# Shaping a nanobody against an archaeal adenylate kinase

The target is a putative adenylate kinase from a Candidatus Bathyarchaeota archaeon. The binding site is largely helical, with some strands and loops, and mixes hydrophobic patches with acidic side chains.

Target sequence: MHGVLKLRVIVITGTPGVGKTTISKALATKLRALYLSVGDLVKTENLILGVDVERQTLIADLKKLRERINSIIFSSSQDVIVDGHYASDVTSRNLVSYAFVLRRDPDDLKIKLKEKGFKELKILENVTSELLDVCLIDTVNNYGTELVNEIDVSFMTIDGVINEILTILKGKKTVKVENVDWLSKLEKNGRLGKLLNQIGKL

Starting nanobody, with binding loops CDR1 to CDR3: QVQLQESGGGLVQAGGSLRLSCAASAAIFSIYAVGWYRQAPGKERAAAAAAGPPPRVRAADSVKGRFTISRDNAKNTVYLQMNSLKPEDTAVYYCAAIYRAIGFSLYWGQGTQVTVSS

Co-folded model of the target and the binder:
């Protein structure tokens, strides 16, 4: 009987292209945890409220999605890893043990998205979101700073990121929110103006 | 739906000041006002200022020290305070925002005209 310990719910979030899915799946294997993709759940269970015609995008039914995620968590006999760029909007704070916001240097993010075949418009939209801390802001607003661990994954290996997360889960390290400021970094490196001009051409 | 509503533009004498506002009305989506861009006649749209969470704000070099950007996250509103205005600041000023649904989308306001007379 090894299931007496309180099961953990771990949120992994970040801008598309930071590597959250790769990290989440590898972490789930290592912890023998249930892997849950918010995006896949919406698609496979048709949790769609409607379509934003002007922006040609699907609108997730967040209420039903929250209810579904709560149900999966309550019925799970394993730790649960919730992967999604809006995972904090649909995973109730009182259920979450740890939240990780993966960050990636916007120039590195641009390269990674190009390698994955994203179109230029989508690349720059995701890069803009990362530049302006959107996933971090959202996650901190939902969970508070004490629950959130911000990890800059730029130039780290997958194994390196996994080991950092495992160290935090074991209580051996605490990572502060707000240790990543892309606007300042890119300004000091002389890269901010060029990036902002590329965004402006959209 | 979600709309970006710019206000505060107009005609002003050189050396004067204006304050632009950009409010995003969001119903069931998160929208994050990004900052301000401007487009002078015959020019490409260029960044005027960008904002992350406070105090993470950056003004473009051409307006540094004269323009100050700020954000009110509770109102989902971004402001651009423009001081010591010059005729070369004459442009249409656009608010930009990131709209989050299942993905991220960049959304532009309709623009507000700022005209600085000599």
């Amino acid at each position: 009987m090894h299931g007496v310990l309180k099961l953990r719910v771990i949120v992994i979030t970040g801008t598309p292209g930071v590597g959250k899915t790769t990290i989440s799946k590898a972490l789930a294997t290592k912890l023998r945890a249930l892997y849950l993709s918010v995006g896949d759940l919406v698609k496979t269970e048709n949790l769609i409220l409607g379509v934003d015609v002007e922006r040609q995008t699907l609108i997730a039914d967040l209420k039903k999605l929250r209810e579904r995620i709560n149900s999966i968590i309550f019925s799970s006999s394993q730790d649960v890893i919730v992967d999604g760029h809006y995972a904090s909007d649909v995973t109730s704070r009182n259920l979450v043990s740890y939240a990780f916001v993966l960050r990636r240097d916007p120039d590195d993010l641009k390269i990674k998205l190009k390698e994955k075949g994203f179109k230029e418009l989508k690349i720059l939209e995701n890069v803009t979101s990362e530049l302006l801390d959107v996933c971090l802001i959202d996650t901190v607003n939902n969970y508070g700073t004490e629950l959130v661990n911000e990890i800059d994954v730029s130039f780290m290996t997958i194994d390196g990121v996994i080991n950092e997360i495992l160290t935090i889960l074991k209580g051996k390290k605490t990572v502060k929110v707000e240790n990543v400021d892309w606007l300042s970094k890119l300004e000091k490196n002389g890269r901010l103006g060029k990036l902002l001009n590329q965004i402006g051409k959209l | 739906q979600v709309q970006l509503q710019e206000s505060g533009g107009g005609l002003v004498q050189a050396g004067g000041s204006l304050r632009l506002s950009c409010a995003a009305s969001a119903a069931i989506f998160s929208i994050y006002a990004v900052g301000w861009y401007r487009q002078a006649p015959g020019k490409e749209r260029a960044a005027a200022a960008a904002a992350g969470p406070p105090p993470r704000v950056r003004a473009a070099d051409s307006v540094k020290g004269r323009f100050t950007i700020s954000r009110d996250n509770a109102k989902n509103t971004v402001y651009l305070q423009m001081n010591s205005l010059k005729p070369e600041d004459t442009a249409v000023y656009y608010c930009a925002a990131i709209y989050r649904a299942i993905g991220f989308s960049l959304y532009w306001g309709q623009g507000t005209q700022v005209t600085v007379s000599s």

Numbering is sequential along each chain, rather than following an antibody scheme. All structures and outcomes here are model predictions, unverified by experiment. Each step makes replacements in the nanobody and is compared with the baseline, the best design so far. Only improvements carry forward.

## 1. R56H/I98Y

Problem: R56 in CDR2 forms salt bridges with target D133 and D181, and I98 in CDR3 packs against target T128. Is R56H/I98Y a predicted gain, a loss, or neutral for binding?

Solution: A loss. Y98 adds hydrogen bonds to the target backbone, but H56 merely rests against D133. Shorter and mostly uncharged, histidine probably cannot stand in for arginine here.

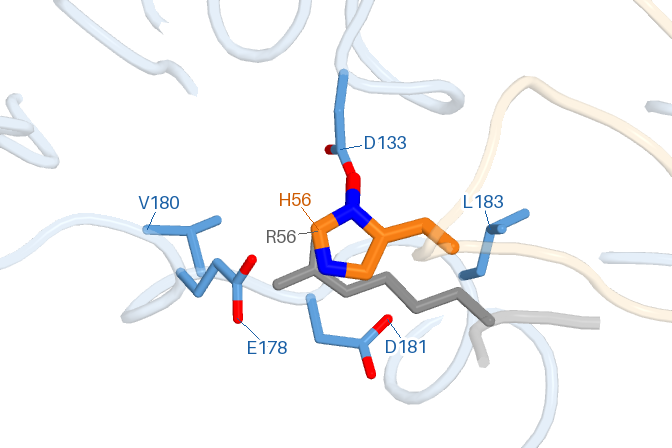
R56H beside target D133 and D181, with the old side chain gray, the new one orange and target residues blue. Throughout, dashed lines are the polar contacts of just the one model drawn; the text goes by what most predictions agree on, which may be fewer bonds.

## 2. I28V/Y99F

Problem: I28 in CDR1 rests on target I59, while Y99 in CDR3 grazes target D52. Is I28V/Y99F likely to strengthen binding?

Solution: No, it probably weakens it. Neither new residue holds a steady contact, and nanobody Y32 and V34 lose packing too. The smaller side chains may simply fall short.

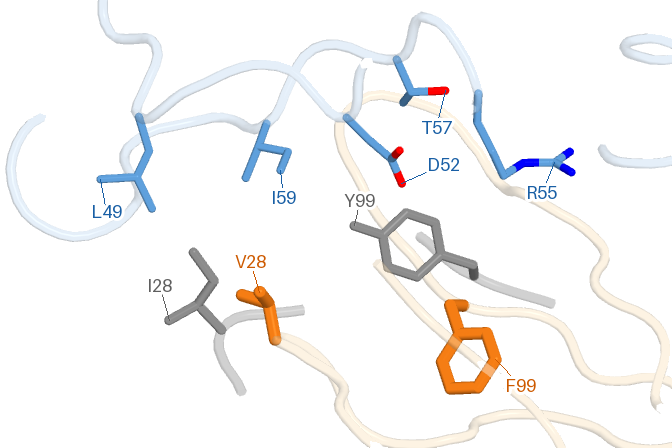
I28V/Y99F near target D52 and I59.

## 3. A51Y/R100N

Problem: A51 in CDR2 brushes target L132 and L183, and R100 in CDR3 forms salt bridges with target D89 and D138. Could A51Y/R100N weaken the interaction?

Solution: Yes, it likely does. The nanobody shifts, both salt bridges disappear, and the new residues hardly engage. Added bulk or lost charge could be responsible.

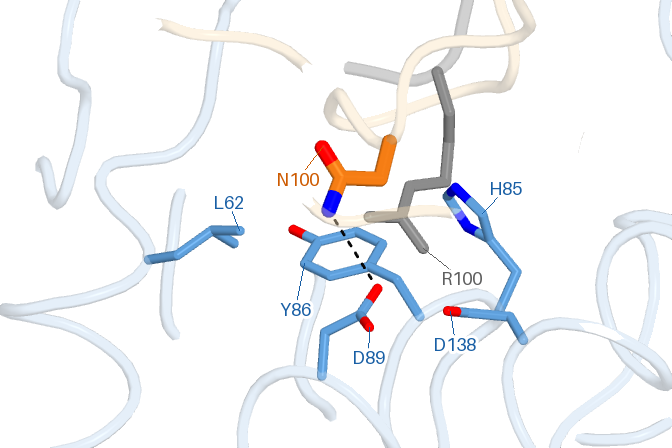
R100N near target H85, D89 and D138.

## 4. I31S/P53I/R58H

Problem: I31 in CDR1 has no steady partner. In CDR2, P53 lies against target D133 and I137, and R58 has several contacts, including a salt bridge with target E187. How does I31S/P53I/R58H change predicted affinity?

Solution: It rises, making this the new baseline. S31 stays free, I53 packs on I137, and H58 on target L192. These sparser contacts do not explain the gain, though the E187 bridge appears dispensable.

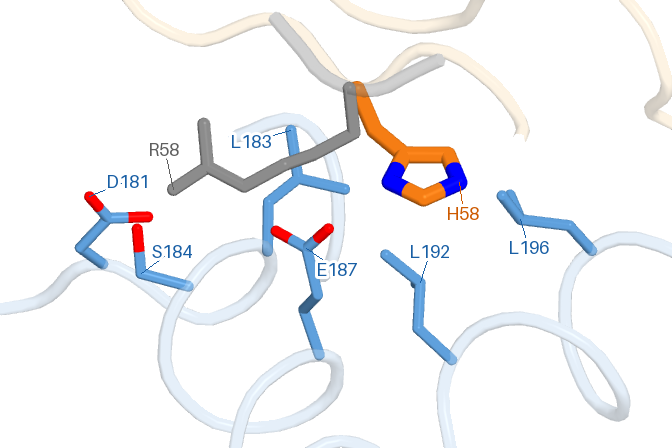
R58H near target L183, E187 and L192.

## 5. R56Y/H58A

Problem: R56 pairs with target D133 and hydrogen-bonds to the backbone of target E178 and V180, while H58 touches target L192. Would R56Y/H58A tighten or loosen the modelled grip?

Solution: Loosen it greatly. The nanobody shifts, Y56 lands on target V140 and T145, and A58 only skims D133. Losing both CDR2 anchors probably unseats the binder.

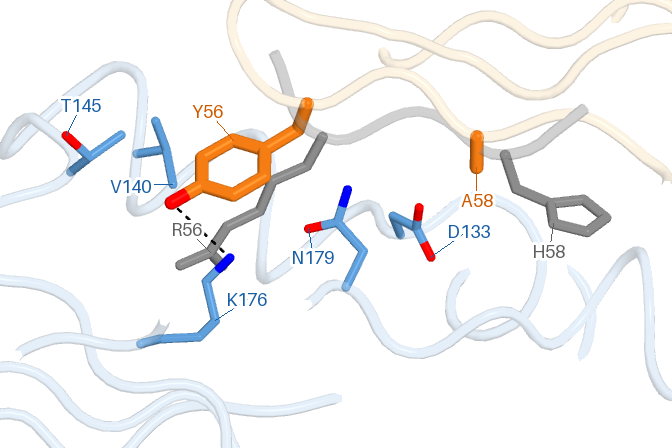
R56Y/H58A near target D133, V140 and T145, with the old binder laid onto the new pose.

## 6. R56N/G103A

Problem: R56 holds target D133, and G103 in CDR3 lightly touches target T57, H85 and K122. Is R56N/G103A a predicted gain, a loss, or neutral?

Solution: A loss. N56 only grazes target N179, and A103 adds nothing. Nanobody H58 picks up hydrogen bonds to target D133 and D181, apparently too little to replace a salt bridge.

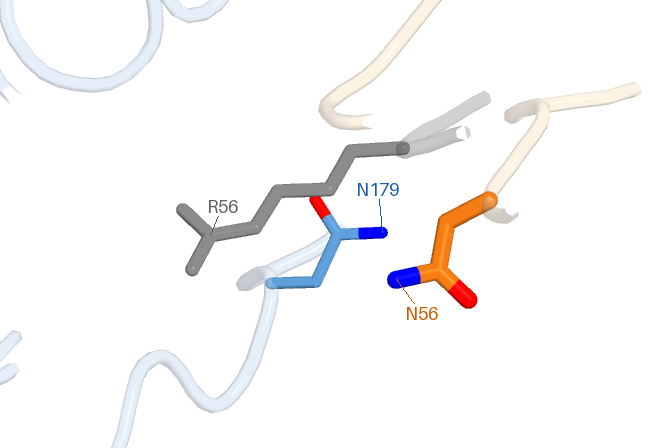
R56N near target N179, with the old binder laid onto the new pose.

## 7. R56Y/R100N

Problem: R56 forms a salt bridge with target D133, and R100 with target D89 and D138. Is R56Y/R100N likely to strengthen binding?

Solution: No, it probably weakens it severely. The binder moves, with Y56 on target V140 and N100 hydrogen-bonding to target H85. Removing both charges may leave too little attraction to the acidic surface.

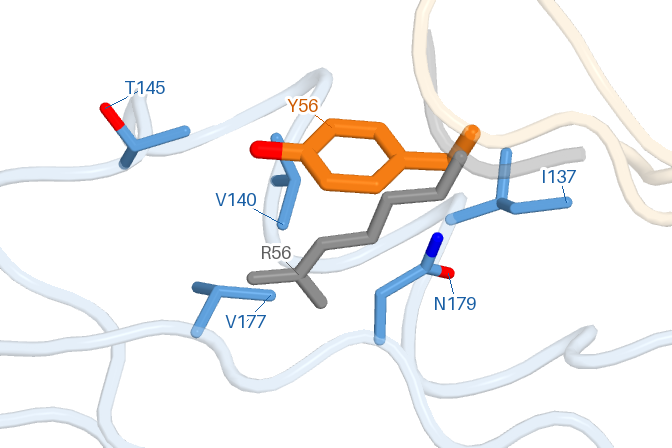
R56Y near target V140, T145 and V177, with the old binder laid onto the new pose.

## 8. R56Y/F104I/L106V

Problem: R56 pairs with target D133. In CDR3, F104 nestles among target P16, H85, S129, V134 and C135, and L106 packs on target E125 and L202. Could R56Y/F104I/L106V weaken the interaction?

Solution: Yes, likely by a lot. The pose changes, Y56 moves onto target I137, I104 misses V134 and C135, and V106 loses a backbone hydrogen bond to target R55. Isoleucine may underfill the pocket, though R56Y could account for the drop.

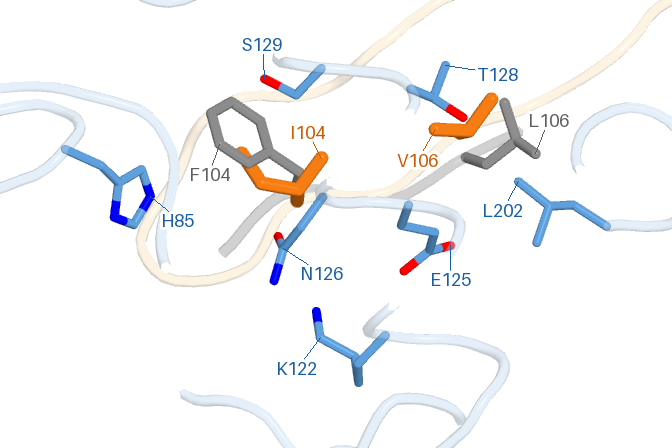
F104I/L106V near target H85, E125, S129 and L202.

## 9. A101R/I102A

Problem: In CDR3, A101 brushes target H85 and Y86, while I102 covers target L58, I59 and A60. How does A101R/I102A change predicted affinity?

Solution: It rises, and the pair joins the baseline. R101 takes over I59, and A102 settles against target T57. Arginine's long hydrocarbon stem may supply the packing that its neighbor gives up.

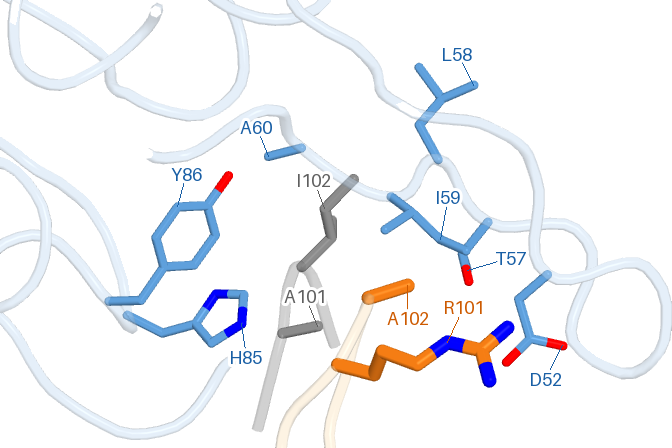
A101R/I102A near target T57, L58 and I59.

## 10. R101I/G103A

Problem: R101 lies on target I59, and G103 skims target T57 and H85. Would R101I/G103A tighten or loosen the modelled grip?

Solution: Loosen it sharply. The nanobody shifts, with I101 on target L62 and A103 against T57. Both variants carrying G103A fall behind, so the loop may need glycine's flexibility.

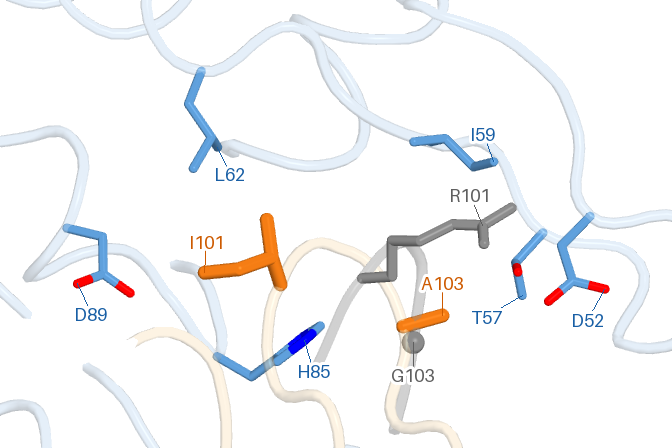
R101I/G103A near target T57, I59 and L62.

## 11. S31D/I98N

Problem: S31 has no steady contact, and I98 packs against target T128 and V134. Is S31D/I98N a predicted gain, a loss, or neutral?

Solution: A large loss. D31 finds no partner, and N98 touches target T128 and S129 but leaves V134. A polar amide probably suits this patch poorly, and added negative charge may be unwelcome.

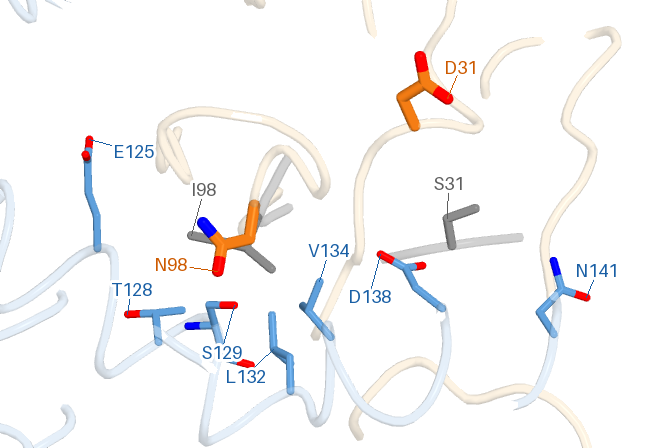
S31D/I98N near target T128, V134 and D138.

## 12. Y32F/R56G

Problem: Y32 in CDR1 packs on target V134, and R56 contacts target D133, V180 and D181. Is Y32F/R56G likely to strengthen binding?

Solution: No, it probably weakens it drastically. The binder moves, and neither new residue keeps a steady contact. Glycine cannot form the salt bridge, a plausible cause, though the missing tyrosine hydroxyl may contribute.

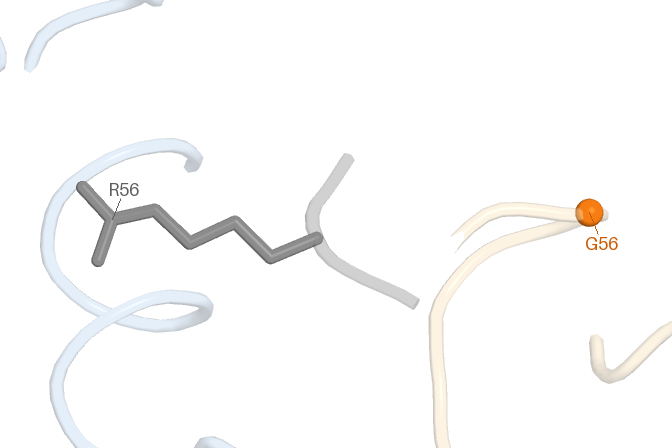
R56G, with the old binder laid onto the new pose and no target residue close enough to draw.

## 13. S30L/R56T

Problem: S30 in CDR1 has no steady partner, while R56 pairs with target D133. Could S30L/R56T weaken the interaction?

Solution: Yes, it likely weakens it greatly. L30 stays unengaged, T56 just reaches target E178, and framework Y37 loses its hydrogen bond to the target L196 backbone. The lost arginine is again the likelier cause.

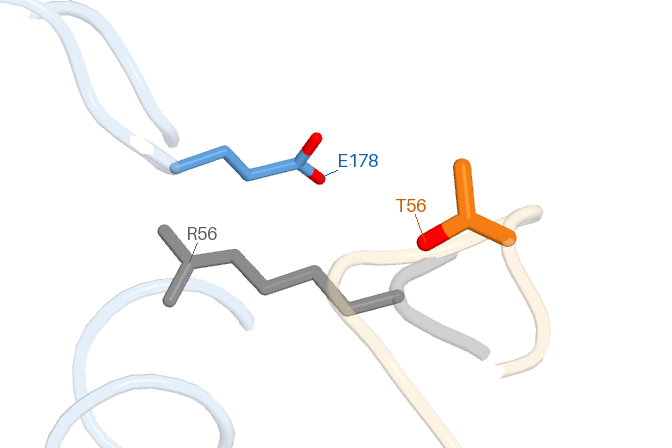
R56T near target E178, with the old binder laid onto the new pose.

## 14. I28F/R100N

Problem: I28 now lacks a steady contact, and R100 forms a salt bridge with target D89. How does I28F/R100N change predicted affinity?

Solution: It rises, giving a new baseline. F28 grazes target L62, N100 hydrogen-bonds to target H85 and D138, and nanobody S30 now bonds to D89 and D138. This network may outweigh the lost bridge. R100N also appeared in steps 3 and 7, so its value seems to depend on context.

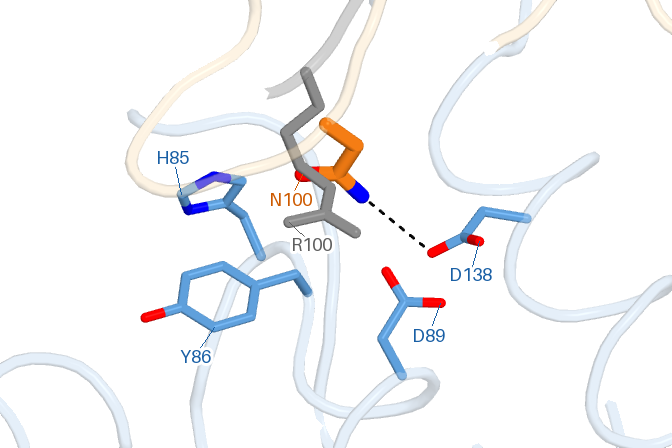
R100N near target H85, D89 and D138.

## 15. A51W/S105Y

Problem: A51 sits just within reach of target L132 and L183, and S105 in CDR3 hydrogen-bonds to target R55. Would A51W/S105Y tighten or loosen the modelled grip?

Solution: Loosen it substantially. W51 packs on target T128, L132 and L196, and Y105 bonds to target T57, but nanobody S30 loses its hydrogen bonds. The large rings may wedge the surfaces apart elsewhere.

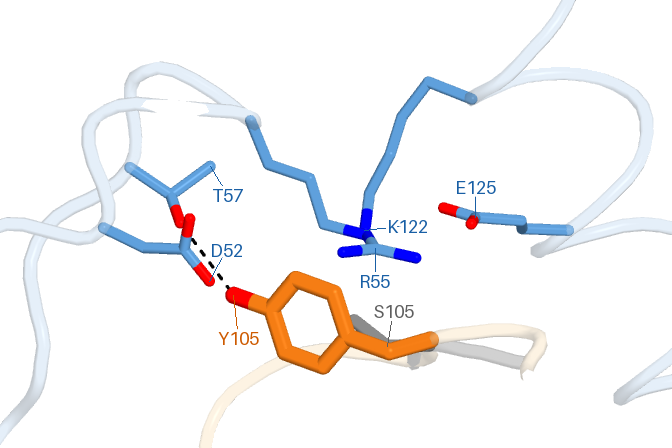
S105Y near target R55 and T57.

## 16. R56Y/H58A/A102G

Problem: R56 bridges target D133 and E150, H58 packs on target L183, E187 and L192, and A102 touches target L58. Is R56Y/H58A/A102G a predicted gain, a loss, or neutral?

Solution: A large loss. The nanobody shifts, Y56 rests on target I137, and A58 and G102 make only glancing contacts. As in step 5, CDR2 has probably lost its hold.

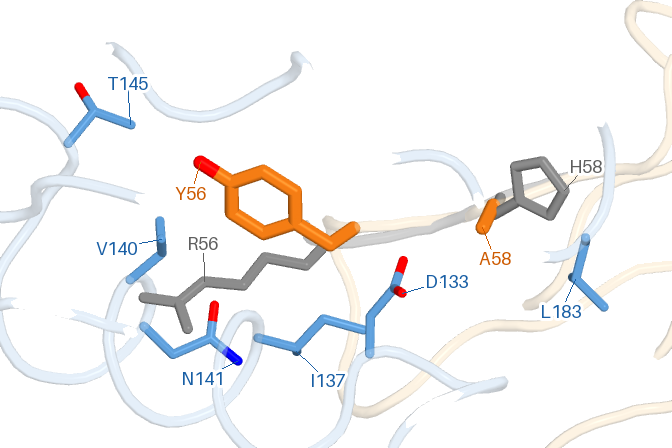
R56Y/H58A near target D133, I137 and L183, with the old binder laid onto the new pose.

## 17. R101Y/L106Q

Problem: R101 rests on target I59, and L106 packs against target E125 and L202. Is R101Y/L106Q likely to strengthen binding?

Solution: No, it probably weakens it. Y101 turns to target L62, Y86 and D89, Q106 loses the leucine's packing, and nanobody S30 loses its hydrogen bonds. The new contacts apparently do not make up for the old.

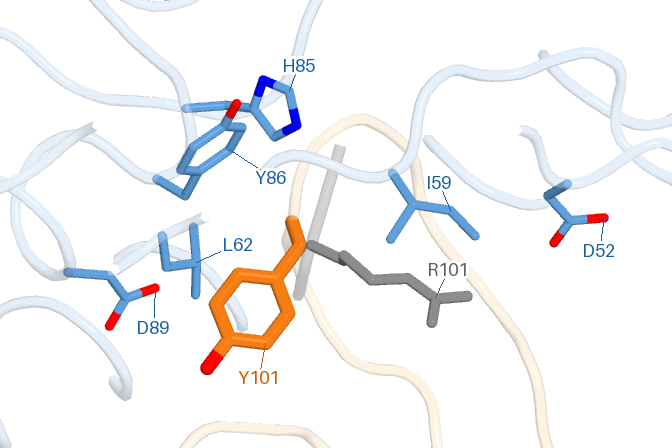
R101Y near target I59, L62, Y86 and D89.

## What the target wants

The best design comes from step 14 and carries I28F/I31S/P53I/R58H/R100N/A101R/I102A. It has a confidently modelled interface and is predicted to bind far better than the start.

Final sequence: QVQLQESGGGLVQAGGSLRLSCAASAAFFSSYAVGWYRQAPGKERAAAAAAGIPPRVHAADSVKGRFTISRDNAKNTVYLQMNSLKPEDTAVYYCAAIYNRAGFSLYWGQGTQVTVSS

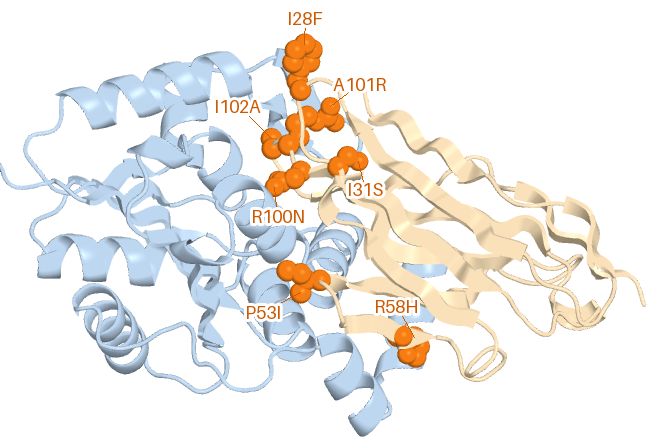
The final complex, with the target pale blue, the binder pale orange and changed side chains as orange spheres.

Every step combines replacements, so individual preferences remain inferences. The predictions most consistently favor a long, positive side chain at nanobody position 56, facing target D133: every variant without that arginine does worse. Nearby, they favor I53 against target I137 and H58 against target L183 and L192.

In CDR3, they favor hydrophobic I98 on target V134, aromatic F104 in its pocket, and L106 against target L202, with R101 lying on target I59 and small residues at 102 and 103. Polar S30, Y32 and N100 supply hydrogen bonds around target D89 and D138. Framework Y37 and W108 hold the target's C-terminal stretch.

The predictions argue against large rings at nanobody position 51, replacing G103, and trading established anchors for new packing that shifts the whole binder.